The target is the nucleoside diphosphate kinase regulator from Bosea.

Target sequence: MTPLPQIIITHEDLAILSGLIEKAMASGRYTAATRLADELHRAQVVEAARAPRDCLRLNIGGQYLEERSGAVRDIVLVAGRSSAAVGLVSVLSQVGTALLGLSAGQRIGWLDPRGKPRWLRLLRVDGGISGTVPLA

Starting binder sequence: SDRVRALRARLEYLIPNDPAGAQAILREMAAYLGARPGRTEGKAEREALAALFVESMRALLRRFDQ

This is the structural model for those sequences.
């Protein structure tokens, strides 16, 4: 297995995410709570001003590739419920937890229930600097 | 019951001394609790495991907040 990538989380998001873990445990969603807690325990926590602009965070949009299917999806990572119709991905979902704190270009993988690898690659984080040009 | 007592003792030791080891145990407990229970699995033991999981996760999270 490829080593887990370095992830970055802001202090503000850490507080929100800790509350979500508590809520998940209260509702019996133990696997979801554990996945998110594992991300928090290995994360580098930074001030919001110091977070790289290409790092996916709560309430920030981005684009990822599901490598097995080739599907490319535009999403917004949210604390609330997922909604495929409007591209919202809950940070408590397996996909949302996997994308949290990744920087553009990074990938992360896990084994699905049948033991087959599933890989996601973060392609773009909205609001990054990469598309900024002066008016001509 | 014996399983719950053993896990409690391990988690009480690991949380302050080896948090990564505690996380590994909590991950296994979460997988167990998330899976379909066996036909004859005791409901009381499953409830005790869930309570231990919640107690231990809270303890672990408090340590990272400091």
């Amino acid at each position: 297995m490829t080593p887990l990538p370095q992830i970055i989380i802001t202090h503000e998001d850490l507080a929100i995410l800790s509350g979500l873990i508590e809520k998940a445990m209260a509702s019996g969603r133990y696997t979801a709570a554990t996945r998110l807690a594992d991300e928090l325990h290995r994360a580098q926590v930074v001030e919001a001003a110091r977070a790289p602009r290409d790092c996916l965070r709560l309430n920030i949009g981005g684009q990822y590739l599901e490598e097995r299917s080739g599907a490319v999806r535009d999403i917004v990572l949210v604390a609330g419920r997922s909604s495929a119709a409007v591209g919202l991905v809950s940070v408590l979902s397996q996909v949302g937890t996997a994308l949290l704190g990744l920087s553009a270009g990074q990938r992360i993988g896990w084994l699905d229930p049948r033991g087959k690898p599933r890989w996601l690659r973060l392609l773009r984080v909205d609001g990054g600097i990469s598309g900024t040009v002066p008016l001509a | 019951s014996d399983r719950v007592r053993a896990l409690r003792a391990r988690l009480e030791y690991l949380i302050p001394n080896d948090p990564a080891g505690a996380q590994a145990i909590l991950r296994e407990m979460a997988a167990y609790l998330g899976a379909r229970p066996g036909r004859t699995e005791g409901k009381a033991e499953r409830e005790a495991l869930a309570a231990l999981f919640v107690e231990s996760m809270r303890a672990l999270l408090r340590r990272f907040d400091q």

All structures and effects on binding described here come from computation rather than measurement.

## L26Y+A30S

When introduced into the starting binder, L26Y+A30S is predicted to impair binding. In helix 2 of the binder, A30 rests against target Y30, while L26 only grazes target T34. The variant has no reliable modelled placement, so either the added bulk at 26 or the added polarity at 30 could be responsible. The starting design remains the running best.

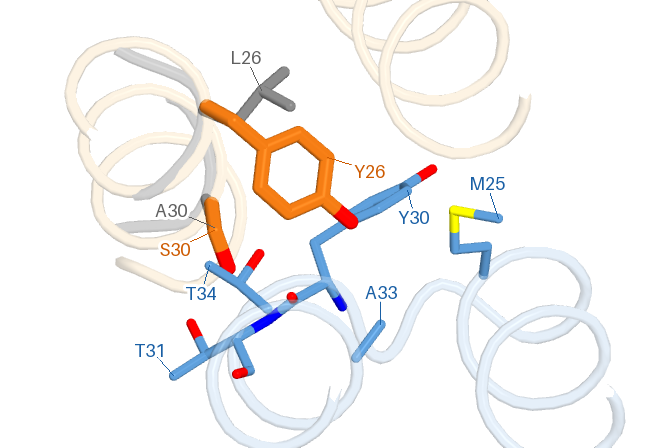
L26Y+A30S is overlaid on the earlier pose near target Y30 and T34, with old side chains gray, new ones orange and target residues blue. The close-ups each come from a single predicted structure, whose polar contacts are dashed; the text follows the consensus of the predictions, so the two can differ.

## F53K

In this binder, F53K reduces predicted binding. F53, in helix 3, lies against target M25 and Y30, and with lysine the binder finds no convincing pose. A flexible, charged side chain is probably a poor substitute for a ring on this largely nonpolar patch.

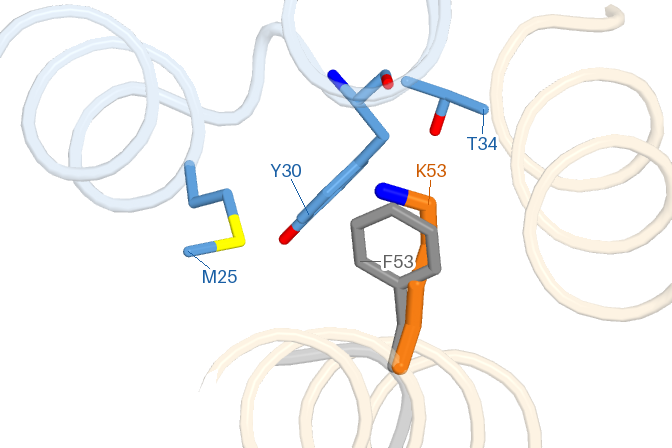
F53K is overlaid on the earlier pose beside target M25, Y30 and T34.

## R58F

R58F on the binder sends predicted binding down relative to the running best. R58, in helix 3, lies along target E22 and forms a salt bridge with it. The variant's pose is uncertain, but phenylalanine cannot pair with a carboxylate, which plausibly explains the loss.

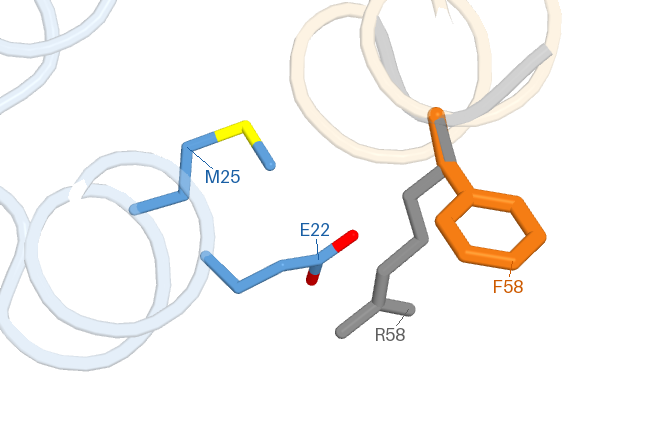
R58F is overlaid on the earlier pose beside target E22 and M25.

## F64V

Introducing F64V greatly improves predicted binding. Near the end of helix 3, F64 contacts only target H41, whereas valine nestles among target L14, L40 and H41. Binder L61 also reaches target A37, although binder Q23 loses its hydrogen bond to target H41. The compact, branched side chain appears to fit this spot better than the ring. This variant becomes the running best.

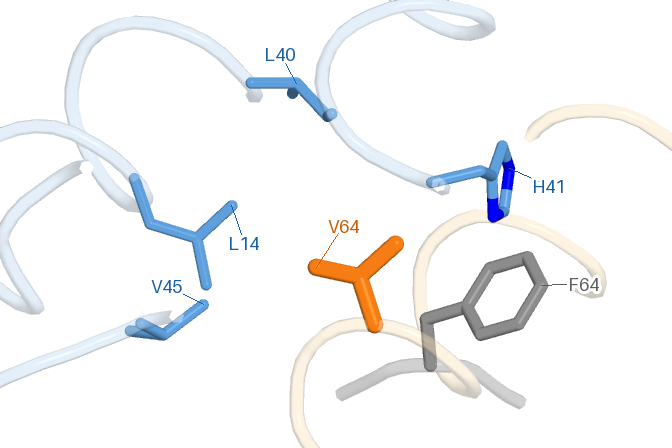
F64V is shown with target L14, L40, H41 and V45.

## R27N+D65I

In this binder, R27N+D65I sharply reduces predicted binding. R27, in helix 2, leans on target T34 and forms a salt bridge with target D38, but the shorter, neutral asparagine scarcely reaches either. In helix 3, isoleucine keeps little of D65's contact with target L14. Other losses include the hydrogen bond from binder Q23 to target D38. Weaker polar pairing with that aspartate is a likely cost, though the two mutations are not tested separately.

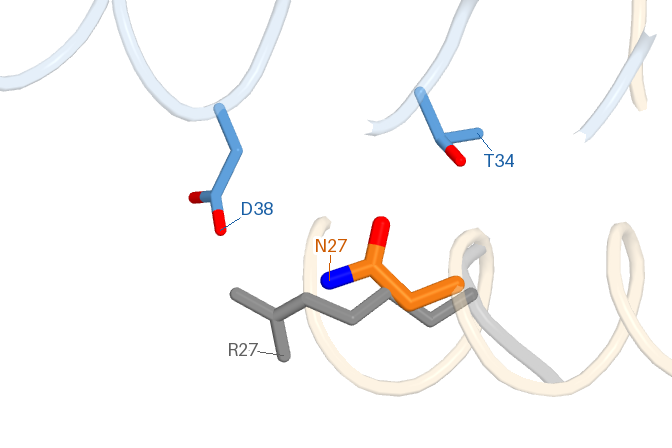
R27N is shown with target T34 and D38.

## D65M

With D65M on the binder, predicted binding falls far below the running best. Methionine touches target L14 as aspartate does, while binder L61 loses contact with target A37. These modest changes do not explain so large a drop.

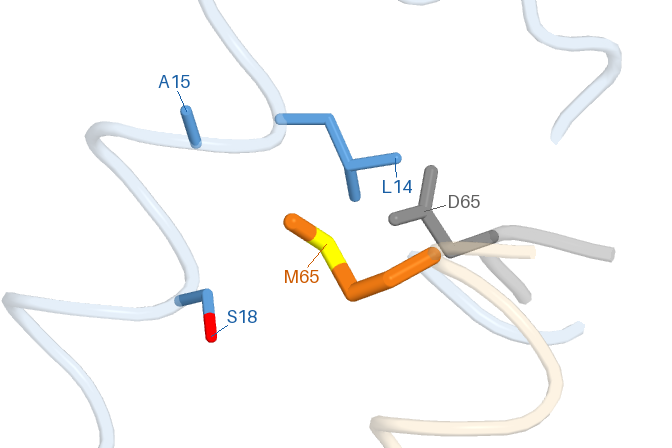
D65M is shown with target L14, A15 and S18.

## L26S

When introduced into this binder, L26S is predicted to impair binding severely. Leucine and serine alike only skim target T34, yet binder M57 loses its packing against target T34 and A37. The effect may be indirect, with the leucine in helix 2 helping to hold helix 3 in position.

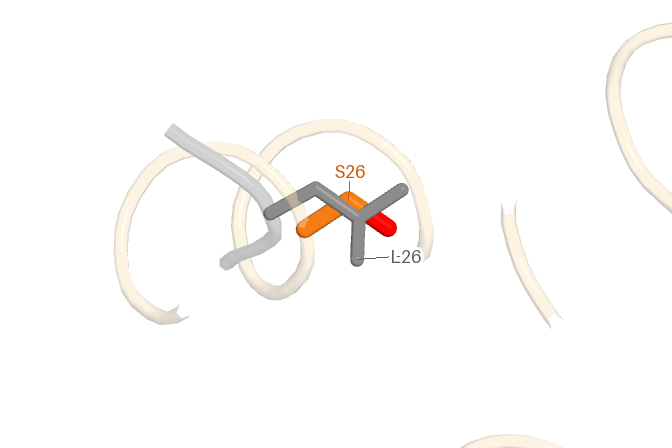
L26S is shown with no target residue near enough to draw.

## F53V

In this binder, F53V greatly reduces predicted binding, and no dependable pose emerges. Valine is nonpolar but probably too short to span target M25 and Y30 as phenylalanine does. The exchange that suits binder position 64 does not transfer to position 53.

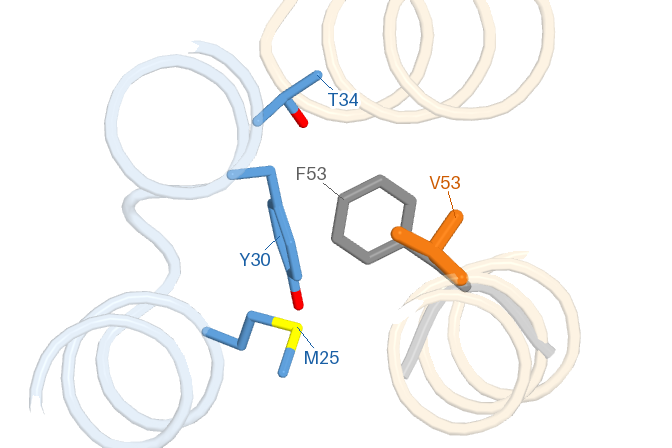
F53V is overlaid on the earlier pose beside target M25, Y30 and T34.

## Q23K+F53I

Q23K+F53I takes predicted binding far below the running best and leaves the pose unresolved. Q23, in helix 2, hydrogen-bonds to target D38 and rests on target H41. Lysine could in principle pair with the aspartate, but it lacks the amide's geometry, while isoleucine removes the ring facing target M25 and Y30. The result agrees with the other replacements of binder F53 without isolating either mutation.

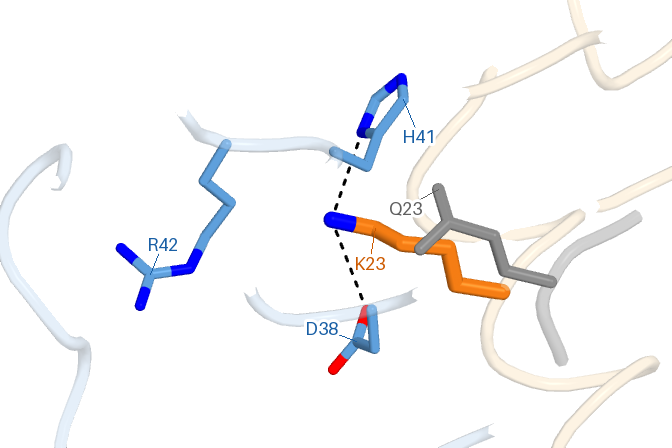
Q23K is shown with target D38, H41 and R42.

## G34Y+F53I

Introduced together, G34Y+F53I strongly impairs predicted binding. G34, in helix 2 of the binder, has no persistent target contact, and the variant cannot be placed with confidence. Losing the F53 ring from target M25 and Y30 may be enough, although a bulky tyrosine in place of glycine could also crowd the interface.

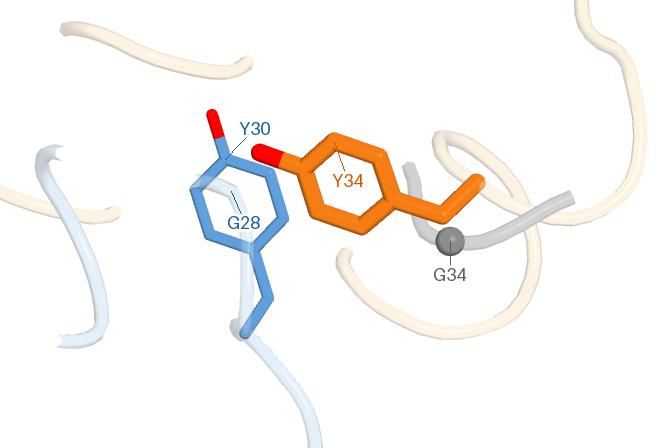
G34Y is overlaid on the earlier pose near target G28 and Y30.

## A30L+L61Y

In this binder, A30L+L61Y causes a large reduction in predicted binding. Binder A30 sits against target Y30, and L61, in helix 3, against target I21 and A37. Both mutations enlarge side chains already touching the target, so crowding is plausible, but there is no reliable pose to confirm it.

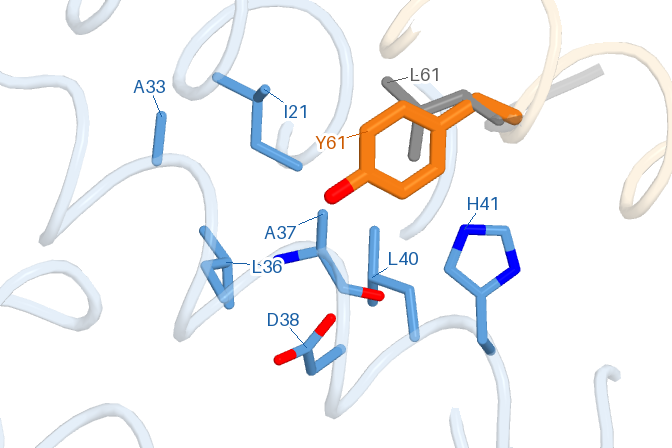
L61Y is overlaid on the earlier pose among target residues including I21, A37, L40 and H41.

## P37Q+D65M

P37Q+D65M on the binder moves predicted binding up from the running best. The loop residue P37 has no lasting target contact, whereas glutamine hydrogen-bonds to the backbone of target G28. M65 retains contact with target L14, and binder L61 again parts from target A37. Since D65M alone fares much worse in the same background, the gain points to P37Q, perhaps through its new bond or a more flexible loop. Both mutations are carried forward.

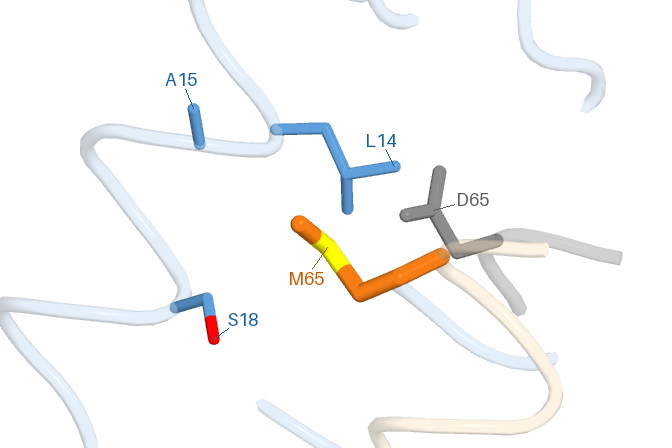
D65M is shown in this variant with target L14, A15 and S18.

## A30N+M65N

When introduced into the new running best, A30N+M65N greatly impairs predicted binding and yields no trustworthy pose. Polar amides replace binder A30 against target Y30 and binder M65 against target L14. Either could be costly to bury, although position 65 has already accommodated a polar aspartate.

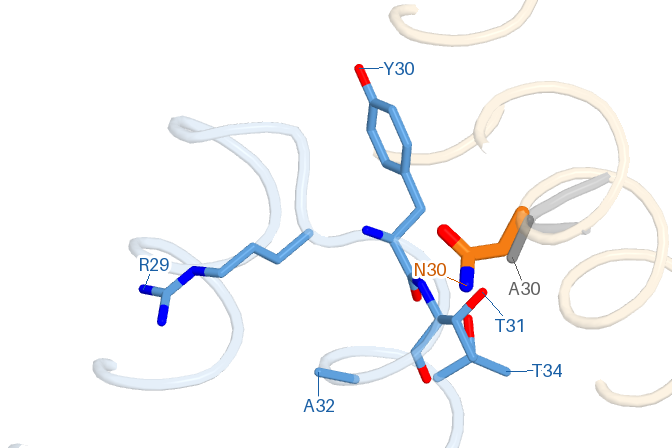
A30N is overlaid on the earlier pose near target R29, Y30, T31 and T34.

## Q23V

In this binder, Q23V leaves predicted binding about the same. Valine gives up the hydrogen bond to target D38 but packs against both that residue and target H41. Binder P19 and M57 gain contacts with target H41 and A33, respectively, while binder R27 and M57 leave target T34. The gains may offset the losses, and the running best keeps Q23.

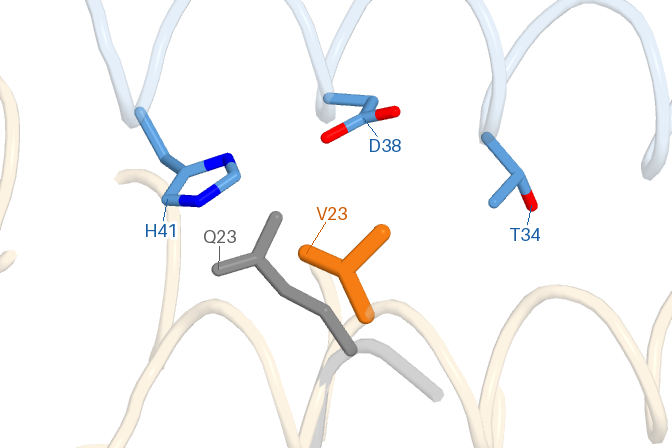
Q23V is shown with target T34, D38 and H41.

## M57W+L60N

With M57W+L60N on the binder, predicted binding rises above the running best. In helix 3, M57 touches target M25, T34 and A37. Tryptophan instead spreads over target S18, I21, A37 and L40 and hydrogen-bonds to the A37 backbone. Binder L60 touches target H41, but asparagine makes no stable contact.

The pose shifts: binder Q23 regains its hydrogen bond to target H41, binder A30 moves from target Y30 to T34, and binder Q37 releases its bond to target G28. The indole's broad face and NH donor offer a plausible explanation, though neither mutation is tested alone. Both are carried forward.

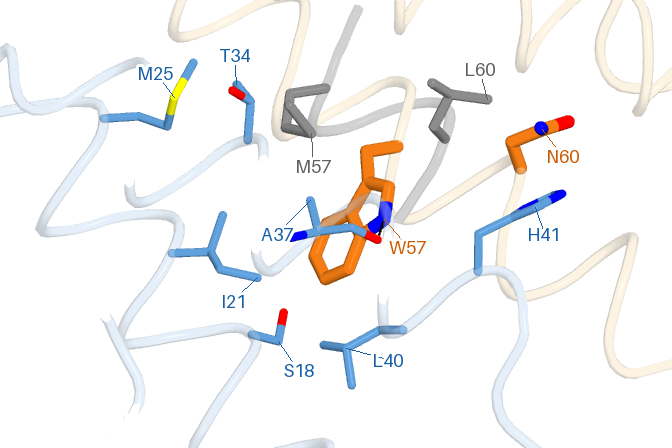
M57W+L60N is shown with target residues including S18, I21, A37, L40 and H41.

## G34A+L61R

Introducing G34A+L61R is predicted to impair binding severely. Binder G34 only brushes target Y30 and T31, and alanine settles against T31. At binder position 61, leucine now touches target L14, as does arginine. The contacts leave the loss unexplained, though a charge beside a nonpolar side chain may be costly. The variant is set aside.

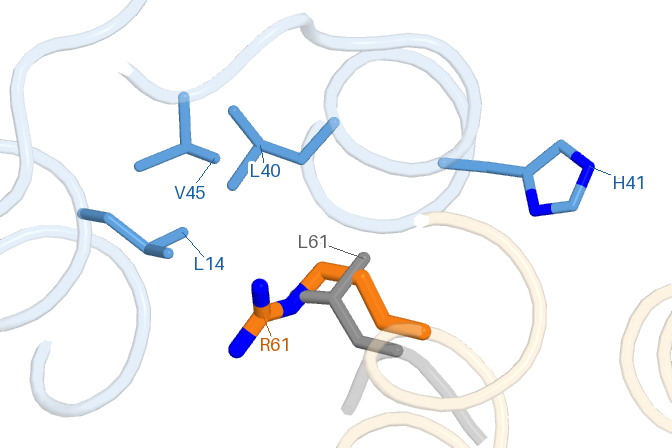
L61R is shown with target L14, L40, H41 and V45.

## What the target favors

The best design overall carries P37Q+M57W+L60N+F64V+D65M. It is predicted to bind far better than the start, with a confidently modelled interface.

Final binder sequence: SDRVRALRARLEYLIPNDPAGAQAILREMAAYLGARQGRTEGKAEREALAALFVESWRANLRRVMQ

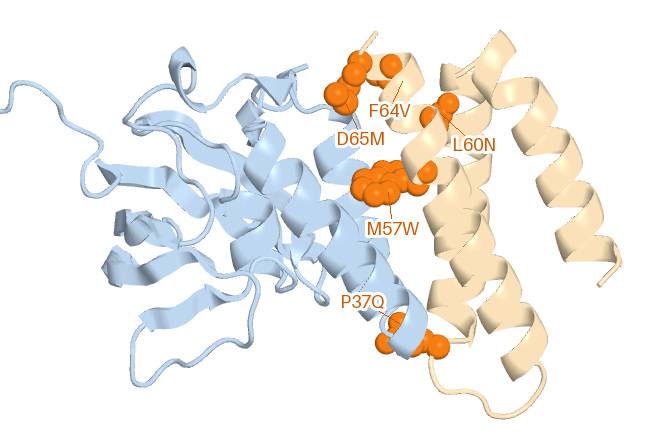
The final complex is shown with the target pale blue, the binder pale orange and side chains that differ from the start as orange spheres.

The predictions favor a largely nonpolar face on binder helix 3, with side chains sized to each site. Aromatic F53 covers target M25, T34 and A37, and W57 combines packing around target I21 and L40 with a backbone hydrogen bond. Further along, aliphatic L61 meets target L14, and compact V64 meets target H41. Binder N60 and M65 are retained without evidence of a benefit of their own.

Around this face, the predictions favor polar partners: binder R27 and R58 form salt bridges with target D38 and E22, respectively, and binder Q37 hydrogen-bonds to target Y30 and T31 in the final pose. Binder position 23 accepts either glutamine or valine.

The predictions argue against lysine or smaller branched side chains at binder position 53, phenylalanine at 58 or 64, and serine at 26, even though that position hardly touches the target. They also favor keeping binder R27, A30, G34 and L61, with less certainty because these are changed only alongside other mutations.